# Design review: a nanobody against the stress responsive A/B barrel domain

The target was the stress responsive A/B barrel domain, with this sequence: MIKHIVMWTLKEKAEGASKKENIAKMKAMLESLEDKIEEIKAFEVGVNYNDSKAAHDLLLYSEFEDKDALARYQVHPDHVKVAEFVRAVTEDRAVVDYQL

The starting nanobody, numbered sequentially rather than by an antibody scheme, was: EVQLLESGGGEVQPGGSLRLSCAASGFTVEDYAMSWYRQAPGKQREWVSVIKTNGFTGYAESVKGRFTISRDNAKNTLYLQMSSLRAEDTAVYYCAKFEDDYDFYDIDYWGQGTLVTVKP

Here is the predicted structure of the unmutated complex.
């Protein structure tokens, strides 16, 4: 089982909307993928509540059967659409991929 | 100093084949996710295919089984082998470089495009 974890910080303003509005939109768009992409075995989107120096704004926790499933998810047409919006509204990202 | 130069476009009959090339300079193609996009007249640019740094590939449903993305690391070149071409494949095809591997990273460079015309 591959664990795929992504954290983002969002731009203060992008796509004609505020950071707060874009966090809500991004969360909804990410969550919509779970029903569309069979490779997703677990999927959780969290909005950060505790502001600090190291804090990011939003987290994705996801699980996939193997590296091939993760790759198929990443190139899935619905993921591509969501990724285009995510890139437009975010300024930084951090990624951890692991398996136990 | 980064450049992406597409070639290999042209006119072809339905059912025909073409091989598109994207010669890259200023970076090493195997270190980044690379993709093909296309834009038909009056339509939005759409994703066609991607190759990740580890060699995994993905395809849009409309081209799956007909197109093959590949790279030649010695020539620093990305390819798109297109077969069983249809009229709806008519578009300008673009090579794209991601800023890192594929995920939520941005495309930081685009080629100028090469025209593929499939005669009806």
């Amino acid at each position: 089982m591959i664990k795929h974890i992504v954290m983002w910080t969002l731009k203060e303003k992008a796509e004609g909307a505020s950071k707060k509005e874009n966090i809500a939109k991004m969360k909804a768009m990410l969550e919509s993928l779970e029903d569309k992409i069979e490779e997703i075995k677990a999927f959780e989107v969290g909005v950060n509540y505790n502001d600090s120096k190291a804090a990011h704004d939003l987290l994705l926790y996801s699980e996939f059967e193997d590296k091939d499933a993760l790759a198929r998810y990443q190139v899935h047409p619905d993921h591509v659409k969501v990724a285009e919006f995510v890139r437009a509204v975010t300024e930084d990202r951090a990624v951890v991929d692991y398996q136990l | 100093e980064v450049q992406l130069l597409e070639s290999g476009g042209g006119e072809v009959q339905p059912g025909g084949s073409l091989r598109l090339s994207c010669a890259a300079s200023g970076f090493t193609v195997e270190d980044y996710a690379m993709s093909w996009y296309r834009q038909a007249p009056g339509k939005q640019r759409e994703w066609v295919s991607v190759i990740k740094t580890n060699g995994f590939t993905g395809y849009a449903e409309s081209v799956k089984g007909r197109f093959t993305i590949s790279r030649d690391n010695a020539k620093n070149t990305l390819y798109l082998q297109m077969s069983s071409l249809r009229a709806e494949d008519t578009a300008v095809y673009y090579c794209a470089k991601f800023e890192d591997d594929y995920d939520f990273y941005d495309i930081d460079y685009w080629g100028q495009g090469t025209l593929v015309t499939v005669k009806p």

All structures and binding effects described here were computed, not measured, and however plausible, they remain predictions.

## Round 1: G58I/D103N

G58I in CDR2 and D103N in CDR3 together ranked lower than the starting design, which remained the reference. Binder Gly58 had grazed target Val75, and binder Asp103 had hydrogen-bonded to target His4. The variant could not be placed reliably on the target. A branched side chain at 58 may have crowded the interface, or losing the charge at 103 may have mattered, but the two effects were not separable.

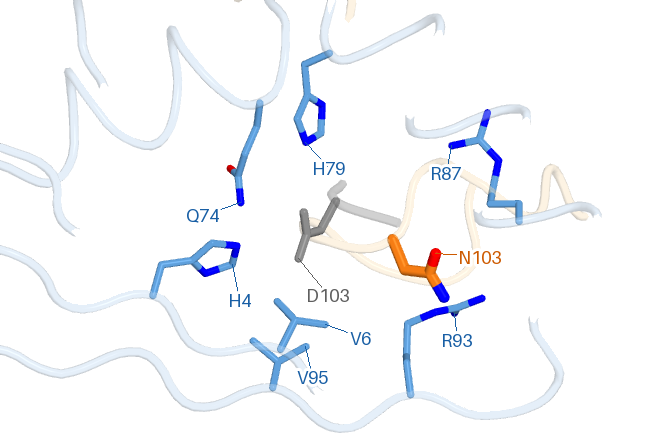
D103N laid onto the earlier pose near target His4, Gln74 and Arg93, with the old side chain gray, the new one orange and target residues blue. The close-ups each come from a single predicted structure, whose polar contacts are dashed; some don't hold up in repeat predictions, and the text doesn't count them.

## Round 2: K52L/D103Y

The calculation favored K52L/D103Y, and this variant became the reference. In CDR2, Lys52 had rested against target Ala71 and Gln74, hydrogen-bonding to the latter, whereas Leu52 made a nonpolar contact with target Val75. In CDR3, Tyr103 exchanged the aspartate's hydrogen bond to target His4 for packing against target His4, Gln74 and Val95 and a hydrogen bond to Asp97.

Leucine plausibly suited the hydrophobic spot on the helix, while tyrosine could cover the strand surface and still offer a polar tip. Neither substitution was tested alone.

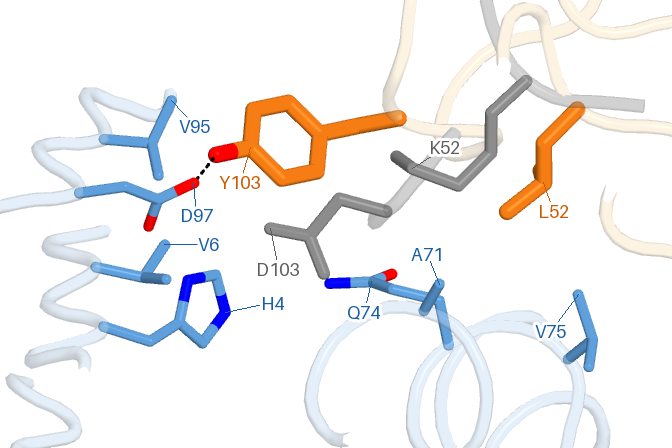
K52L/D103Y among target His4, Ala71, Gln74, Val75, Val95 and Asp97.

## Round 3: G58L/Y59K

With G58L/Y59K in CDR2, the nanobody was expected to be a far weaker binder, and the pair was dropped. Gly58 and Tyr59 had made only glancing contact with target Val75 and Pro77, respectively, and the variant had no dependable pose. As in round 1, a bulky residue had replaced the glycine, suggesting a need for its small size or backbone freedom, although the loss of Tyr59 could also have contributed.

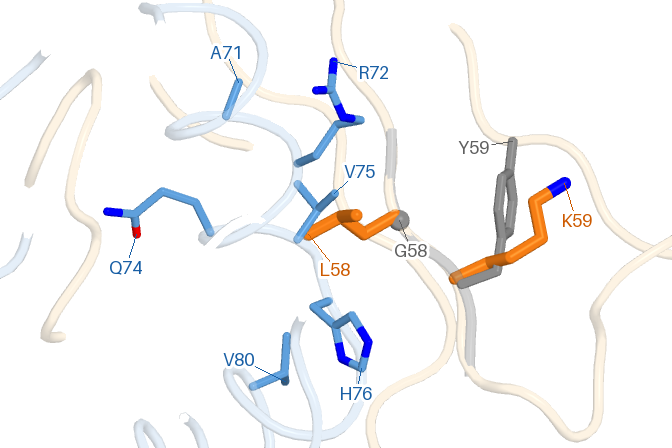
G58L/Y59K superimposed on the earlier pose beside target Gln74, Val75, His76 and Val80.

## Round 4: Y105I

Y105I in CDR3 ranked about level with the reference and was not kept. Tyr105 had lain against target Arg93 and made a backbone hydrogen bond to target Arg87. Ile105 preserved the packing but lost that bond, while framework Tyr37 of the binder gained one to Arg87. The aromatic ring thus seemed dispensable for covering Arg93, and the new bond may have offset the lost one.

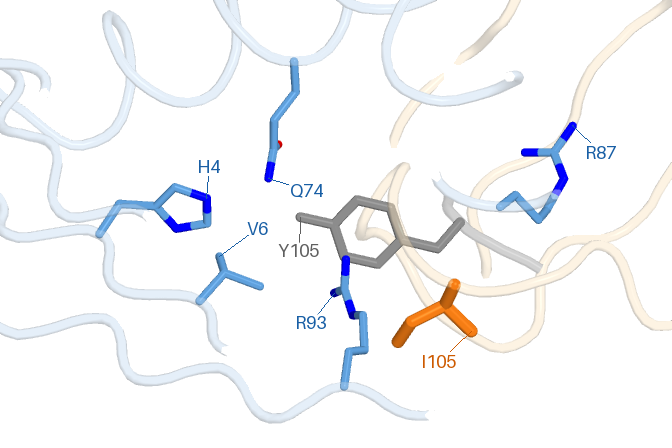
Y105I with nearby target residues, including Arg87 and Arg93.

## Round 5: F104L

F104L in CDR3 ranked higher and was carried forward. In the starting design, Phe104 had sat among largely hydrophobic target residues, including Val6, Trp8, Leu30 and Leu60, but in the current reference it lay against target Gln74, Val75 and Val80. Leu104 gave up that helix packing and made a backbone hydrogen bond to target Arg87. Binder Tyr102 also gained a hydrogen bond to the backbone of target Ala71. The smaller side chain probably helped by letting the loop settle differently.

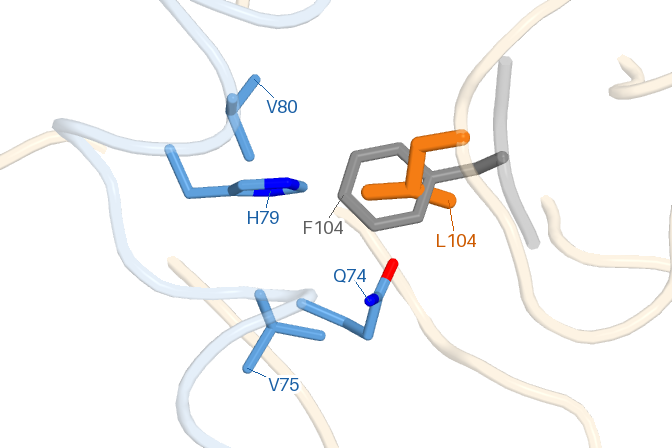
F104L beside target Gln74, Val75, His79 and Val80.

## Round 6: T57N/I107E

T57N in CDR2, combined with I107E in CDR3, was strongly disfavored by the calculation, so the reference stood. Thr57 had only brushed target Val75, while Ile107 had packed against target Arg87. No trustworthy pose emerged for the variant. A glutamate near an arginine might suggest a salt bridge, but arginine also offers a hydrocarbon stem for packing, and isoleucine may have suited that better. A cost from T57N could not be excluded.

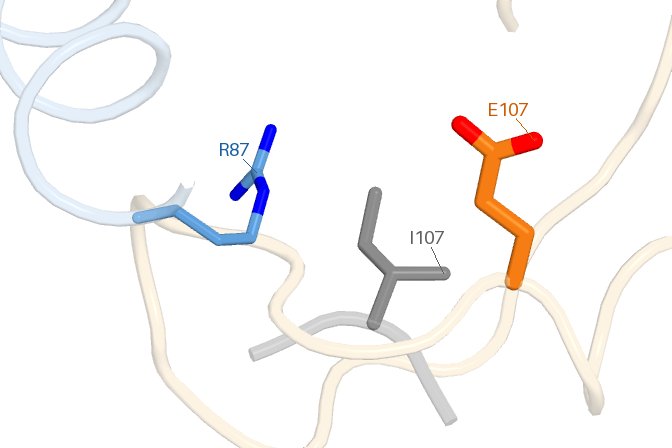
I107E overlaid on the earlier pose next to target Arg87.

## Round 7: Y103T/Y105Q

The CDR3 pair Y103T/Y105Q was expected to give a weaker binder and was set aside. Thr103 lost the tyrosine's contacts with target His4, Gln74, Val95 and Asp97, instead touching target Val6 and Arg93 and hydrogen-bonding to the latter. Gln105 kept the contacts of Tyr105, added hydrogen bonds to target Trp8 and Thr90, and packed against target Val86 and Arg87.

Elsewhere, binder Asp100 gained a salt bridge to target Arg93, while binder Tyr102 traded its bond to target Ala71 and its packing against Gln74 for a backbone bond to Gln74. The new polar contacts apparently did not repay the losses, perhaps because polar groups must shed water to form them.

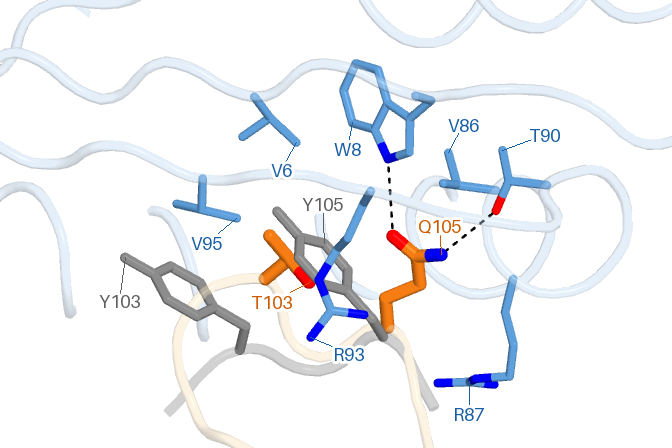
Y103T/Y105Q with target Val6, Trp8, Arg87, Thr90 and Arg93.

## Round 8: F56P/Y103Q

F56P/Y103Q ranked far lower, leaving the reference unchanged. In CDR2, Phe56 had covered target Asp68, Ala71 and Arg72, of which Pro56 reached only Ala71. In CDR3, Gln103 kept contact with target Val95 and engaged Arg93 through packing and a hydrogen bond, but lost target His4, Gln74 and Asp97. Removing aromatic surface from both loops was a likely cause, and proline may also have strained CDR2.

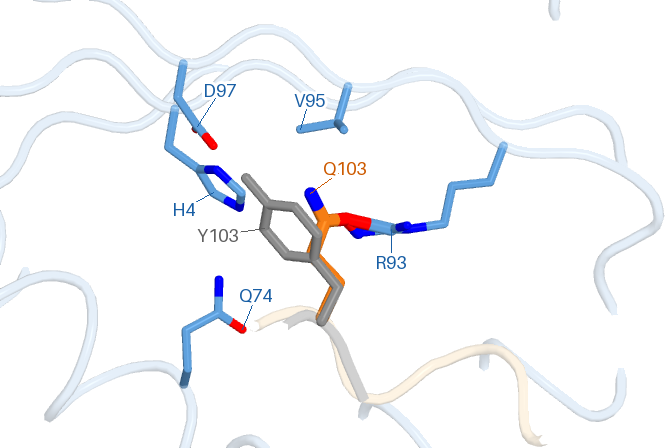
Y103Q near target His4, Gln74, Arg93, Val95 and Asp97.

## Round 9: G58L/Y103H

The calculation heavily disfavored G58L/Y103H, and neither substitution was retained. Binder Gly58 had sat at the edge of target Val75, and binder Tyr103 had spanned target His4, Gln74, Val95 and Asp97. The variant's placement was too uncertain to assign new contacts. The shorter histidine might not have reached as far as tyrosine. However, all three variants with a larger residue at 58 had lacked a reliable pose, which cast suspicion on that position without isolating it.

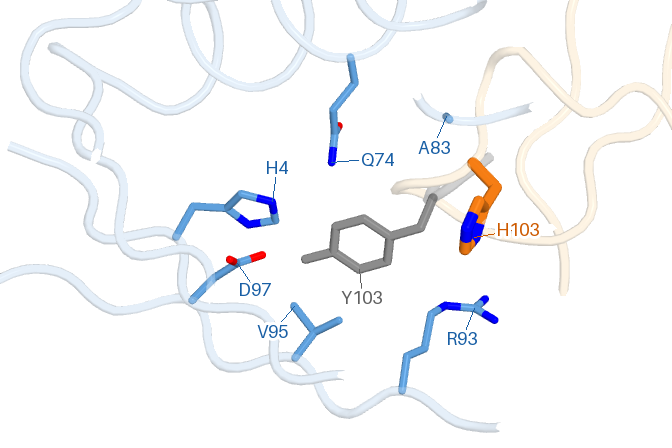
Y103H with target His4, Gln74, Ala83, Arg93, Val95 and Asp97.

## Round 10: D101G/Y103E

D101G/Y103E in CDR3 was neither favored nor disfavored to any clear degree, and the reference stayed. Neither Asp101 nor Gly101 touched the target consistently. Glu103 replaced the tyrosine's contacts with a hydrogen bond to target Gln74 and a salt bridge to target Arg93, though it lay near the like charge of target Asp97. Binder Tyr105 gained contacts with target Val86, Arg87 and Thr90. Against that, binder Asp106 lost its salt bridge to Arg93, and binder Tyr102 lost its bond to target Ala71 and its packing against Gln74.

These changes appeared to cancel. Tyrosine was therefore not the only workable residue at 103, at least alongside a glycine that may have loosened the loop and offset the added charge.

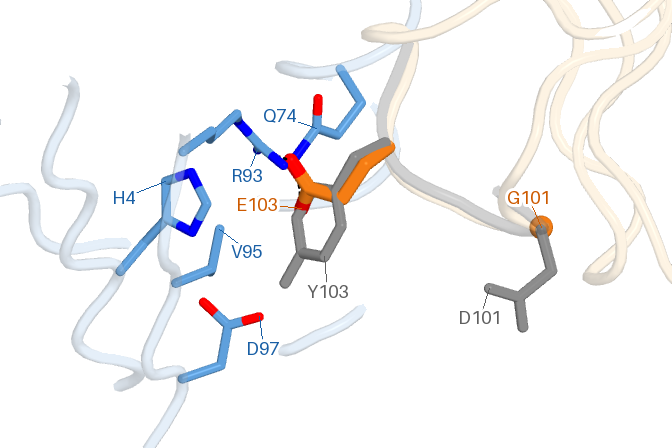
D101G/Y103E with target His4, Gln74, Arg93, Val95 and Asp97.

## Round 11: D31E/T53A

D31E in CDR1 with T53A in CDR2 was expected to make a stronger binder, and this became the reference. Neither position had a persistent target contact before or after. The only contact gained was between the binder's framework Glu61 and target Pro77. A small shift in loop shape or binding angle was possible, but the contacts did not really explain the result or show which substitution mattered.

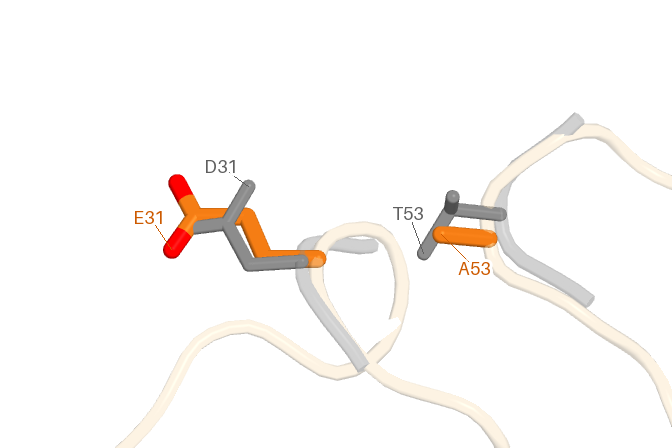
D31E/T53A, with no target residue close enough to be drawn.

## Round 12: T57L/L104N

T57L/L104N ranked far below the new reference and was discarded. In CDR2, Leu57 skimmed target Val75 much as threonine had. In CDR3, Asn104 lay against target Arg93 and lost the leucine's backbone hydrogen bond to target Arg87. Binder Tyr102 also lost its packing against target Leu70 and Ala71 and its bond to the Ala71 backbone. This pointed to a rearrangement of CDR3 around the polar residue at 104, although T57L may have shared the blame.

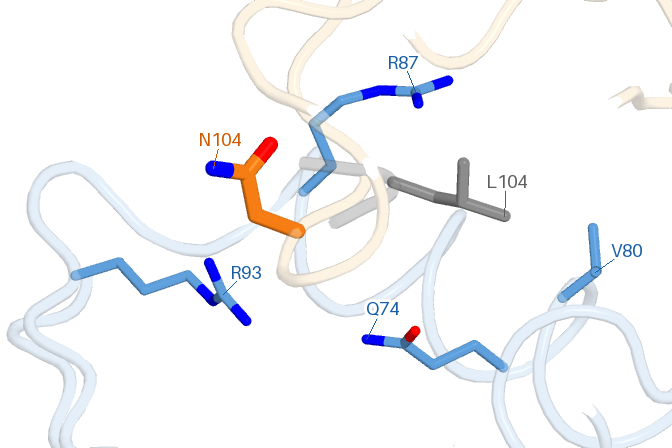
L104N among target Gln74, Val80, Arg87 and Arg93.

## Round 13: F56N

On its own, F56N in CDR2 was disfavored by the calculation, so Phe56 stayed. Its ring had lain across target Asp68, Ala71 and Arg72, whereas Asn56 made only faint contact with target Ala71, Arg72 and Val75. This isolated a contribution from position 56. The helix face seemed to prefer a broad nonpolar side chain that could cover the small alanine and the stems of its charged neighbors.

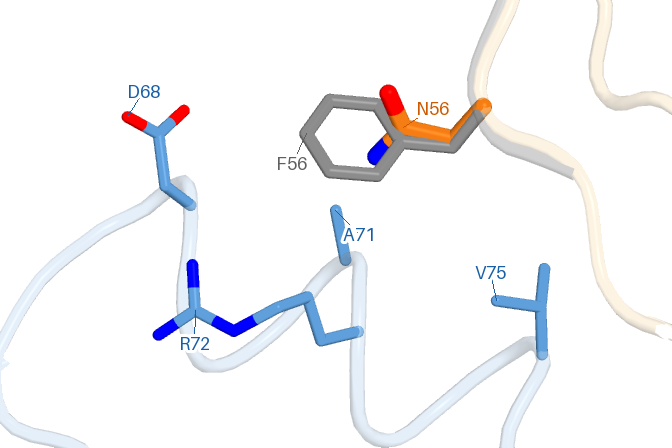
F56N beside target Asp68, Ala71, Arg72 and Val75.

## Round 14: Y103R

The CDR3 substitution Y103R was expected to yield a much weaker binder and was not adopted. Arg103 kept contact with target Val95 and formed a salt bridge to target Asp97, but lost the tyrosine's packing against target His4 and Gln74. Binder Tyr102 left target Ala71 and hydrogen-bonded to Asp97, and binder Glu61 lost target Pro77. Matching the charge of Asp97 was evidently insufficient, probably because it came at the expense of ring packing and the neighboring tyrosine's hold on the helix.

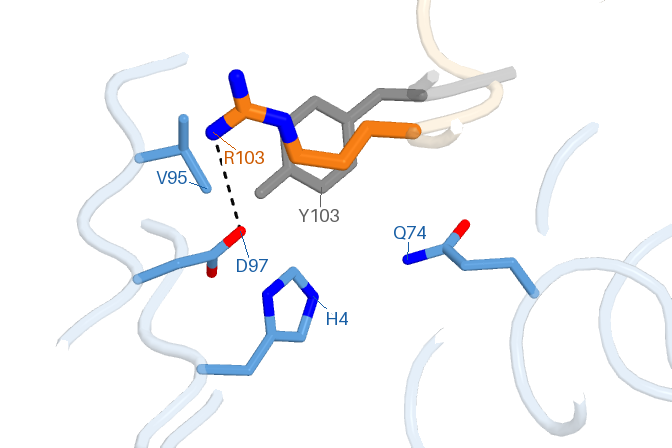
Y103R near target His4, Gln74, Val95 and Asp97.

## Round 15: F98L

F98L, at the base of CDR3, left the ranking essentially unchanged, and the reference was retained. Phe98 had been in marginal contact with target Arg87, and Leu98 had no lasting target contact. The position seemed to contribute little directly and tolerated this smaller hydrophobic residue.

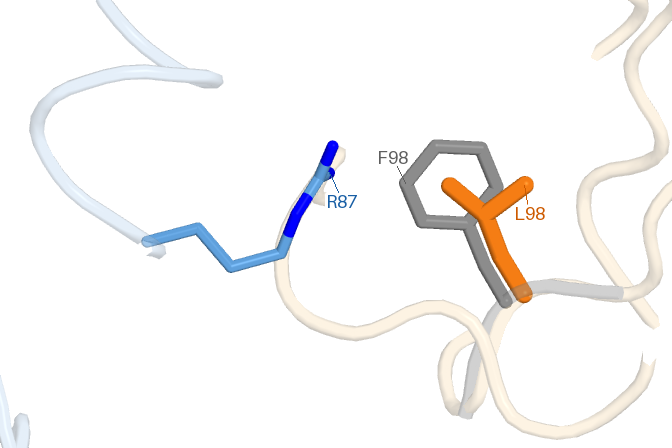
F98L with target Arg87.

## Round 16: F56L/Y102V

F56L in CDR2 and Y102V in CDR3 together ranked much lower and were rejected. Leu56 kept target Ala71 and Arg72 and exchanged Asp68 for Val75. Tyr102 had packed against target Leu70, Ala71 and Gln74 and bonded to the Ala71 backbone, but Val102 scarcely reached Gln74. New contacts elsewhere, including a backbone hydrogen bond from binder Leu104 to target Gln74, did not compensate. The larger contact loss was at 102, where valine lacked both reach and a hydroxyl, though its share of the cost was not isolated.

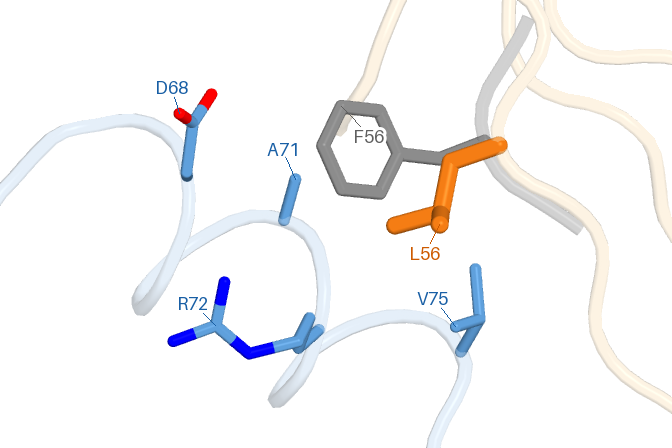
F56L beside target Asp68, Ala71, Arg72 and Val75.

## Round 17: L104G/Y105D

The calculation disfavored the CDR3 pair L104G/Y105D by a wide margin, and the reference held. Gly104 lost the backbone hydrogen bond to target Arg87 and only grazed target Ala83, Arg87 and Arg93. Asp105 kept its own backbone bond to Arg87 and replaced packing against Arg93 with a salt bridge. Binder Tyr103 picked up target Val80 and Glu84, while binder Tyr102 lost target Leu70 and its bond to Ala71. The loop appeared to have shifted, possibly loosened by glycine, and the new charge pair did not make up for it.

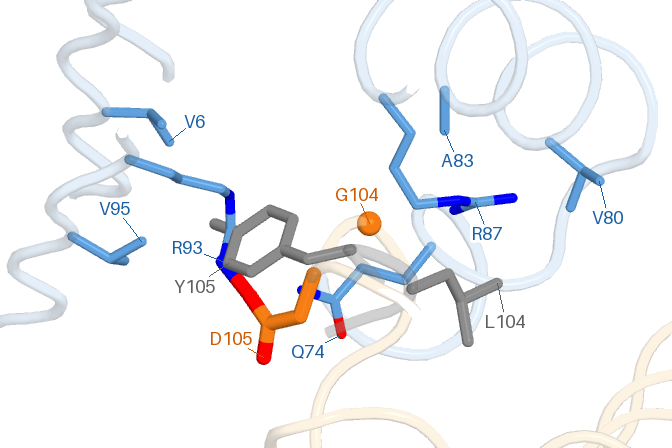
L104G/Y105D among target Val80, Ala83, Arg87 and Arg93.

## The design carrying D31E/K52L/T53A/D103Y/F104L

The best design was the reference from round 11, which combined the substitutions of rounds 2, 5 and 11. It ranked far higher than the start, and its interface was predicted with confidence.

Its sequence was: EVQLLESGGGEVQPGGSLRLSCAASGFTVEEYAMSWYRQAPGKQREWVSVILANGFTGYAESVKGRFTISRDNAKNTLYLQMSSLRAEDTAVYYCAKFEDDYYLYDIDYWGQGTLVTVKP

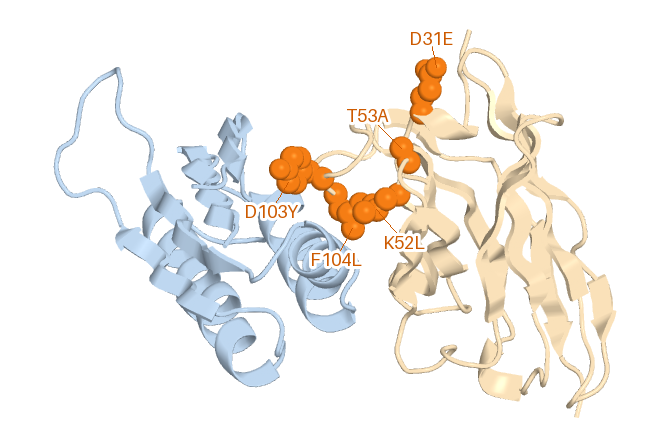
The whole final complex, with the target pale blue, the binder pale orange and the side chains that differ from the start as orange spheres.

## What the predictions favored against this target

The predictions favored aromatic side chains at binder positions 56, 102 and 103. Phe56 covered the target helix from Asp68 to Arg72, Tyr102 held it around Ala71, and Tyr103 reached target His4, Val95 and Asp97 on the strands. Single substitutions supported Phe56 and Tyr103, while the case for Tyr102 rested on a paired substitution and recurring contact losses. Leucine was preferred to phenylalanine at 104, apparently for its effect on the loop.

Around these, binder Trp47, Val50 and Leu52 gave nonpolar cover to target Val75, Pro77 and Val80. Target Arg87 took backbone hydrogen bonds from binder 104 and 105 and packing from Ile107. Target Arg93 paired with binder Asp106 and accepted either tyrosine or isoleucine at 105.

The changes to avoid were asparagine at 56 and arginine at 103 and, on the evidence of paired substitutions only, bulk at 58, valine at 102, glycine or asparagine at 104, and acids at 105 or 107. Trading aromatic packing for new salt bridges or hydrogen bonds at best broke even in the calculation.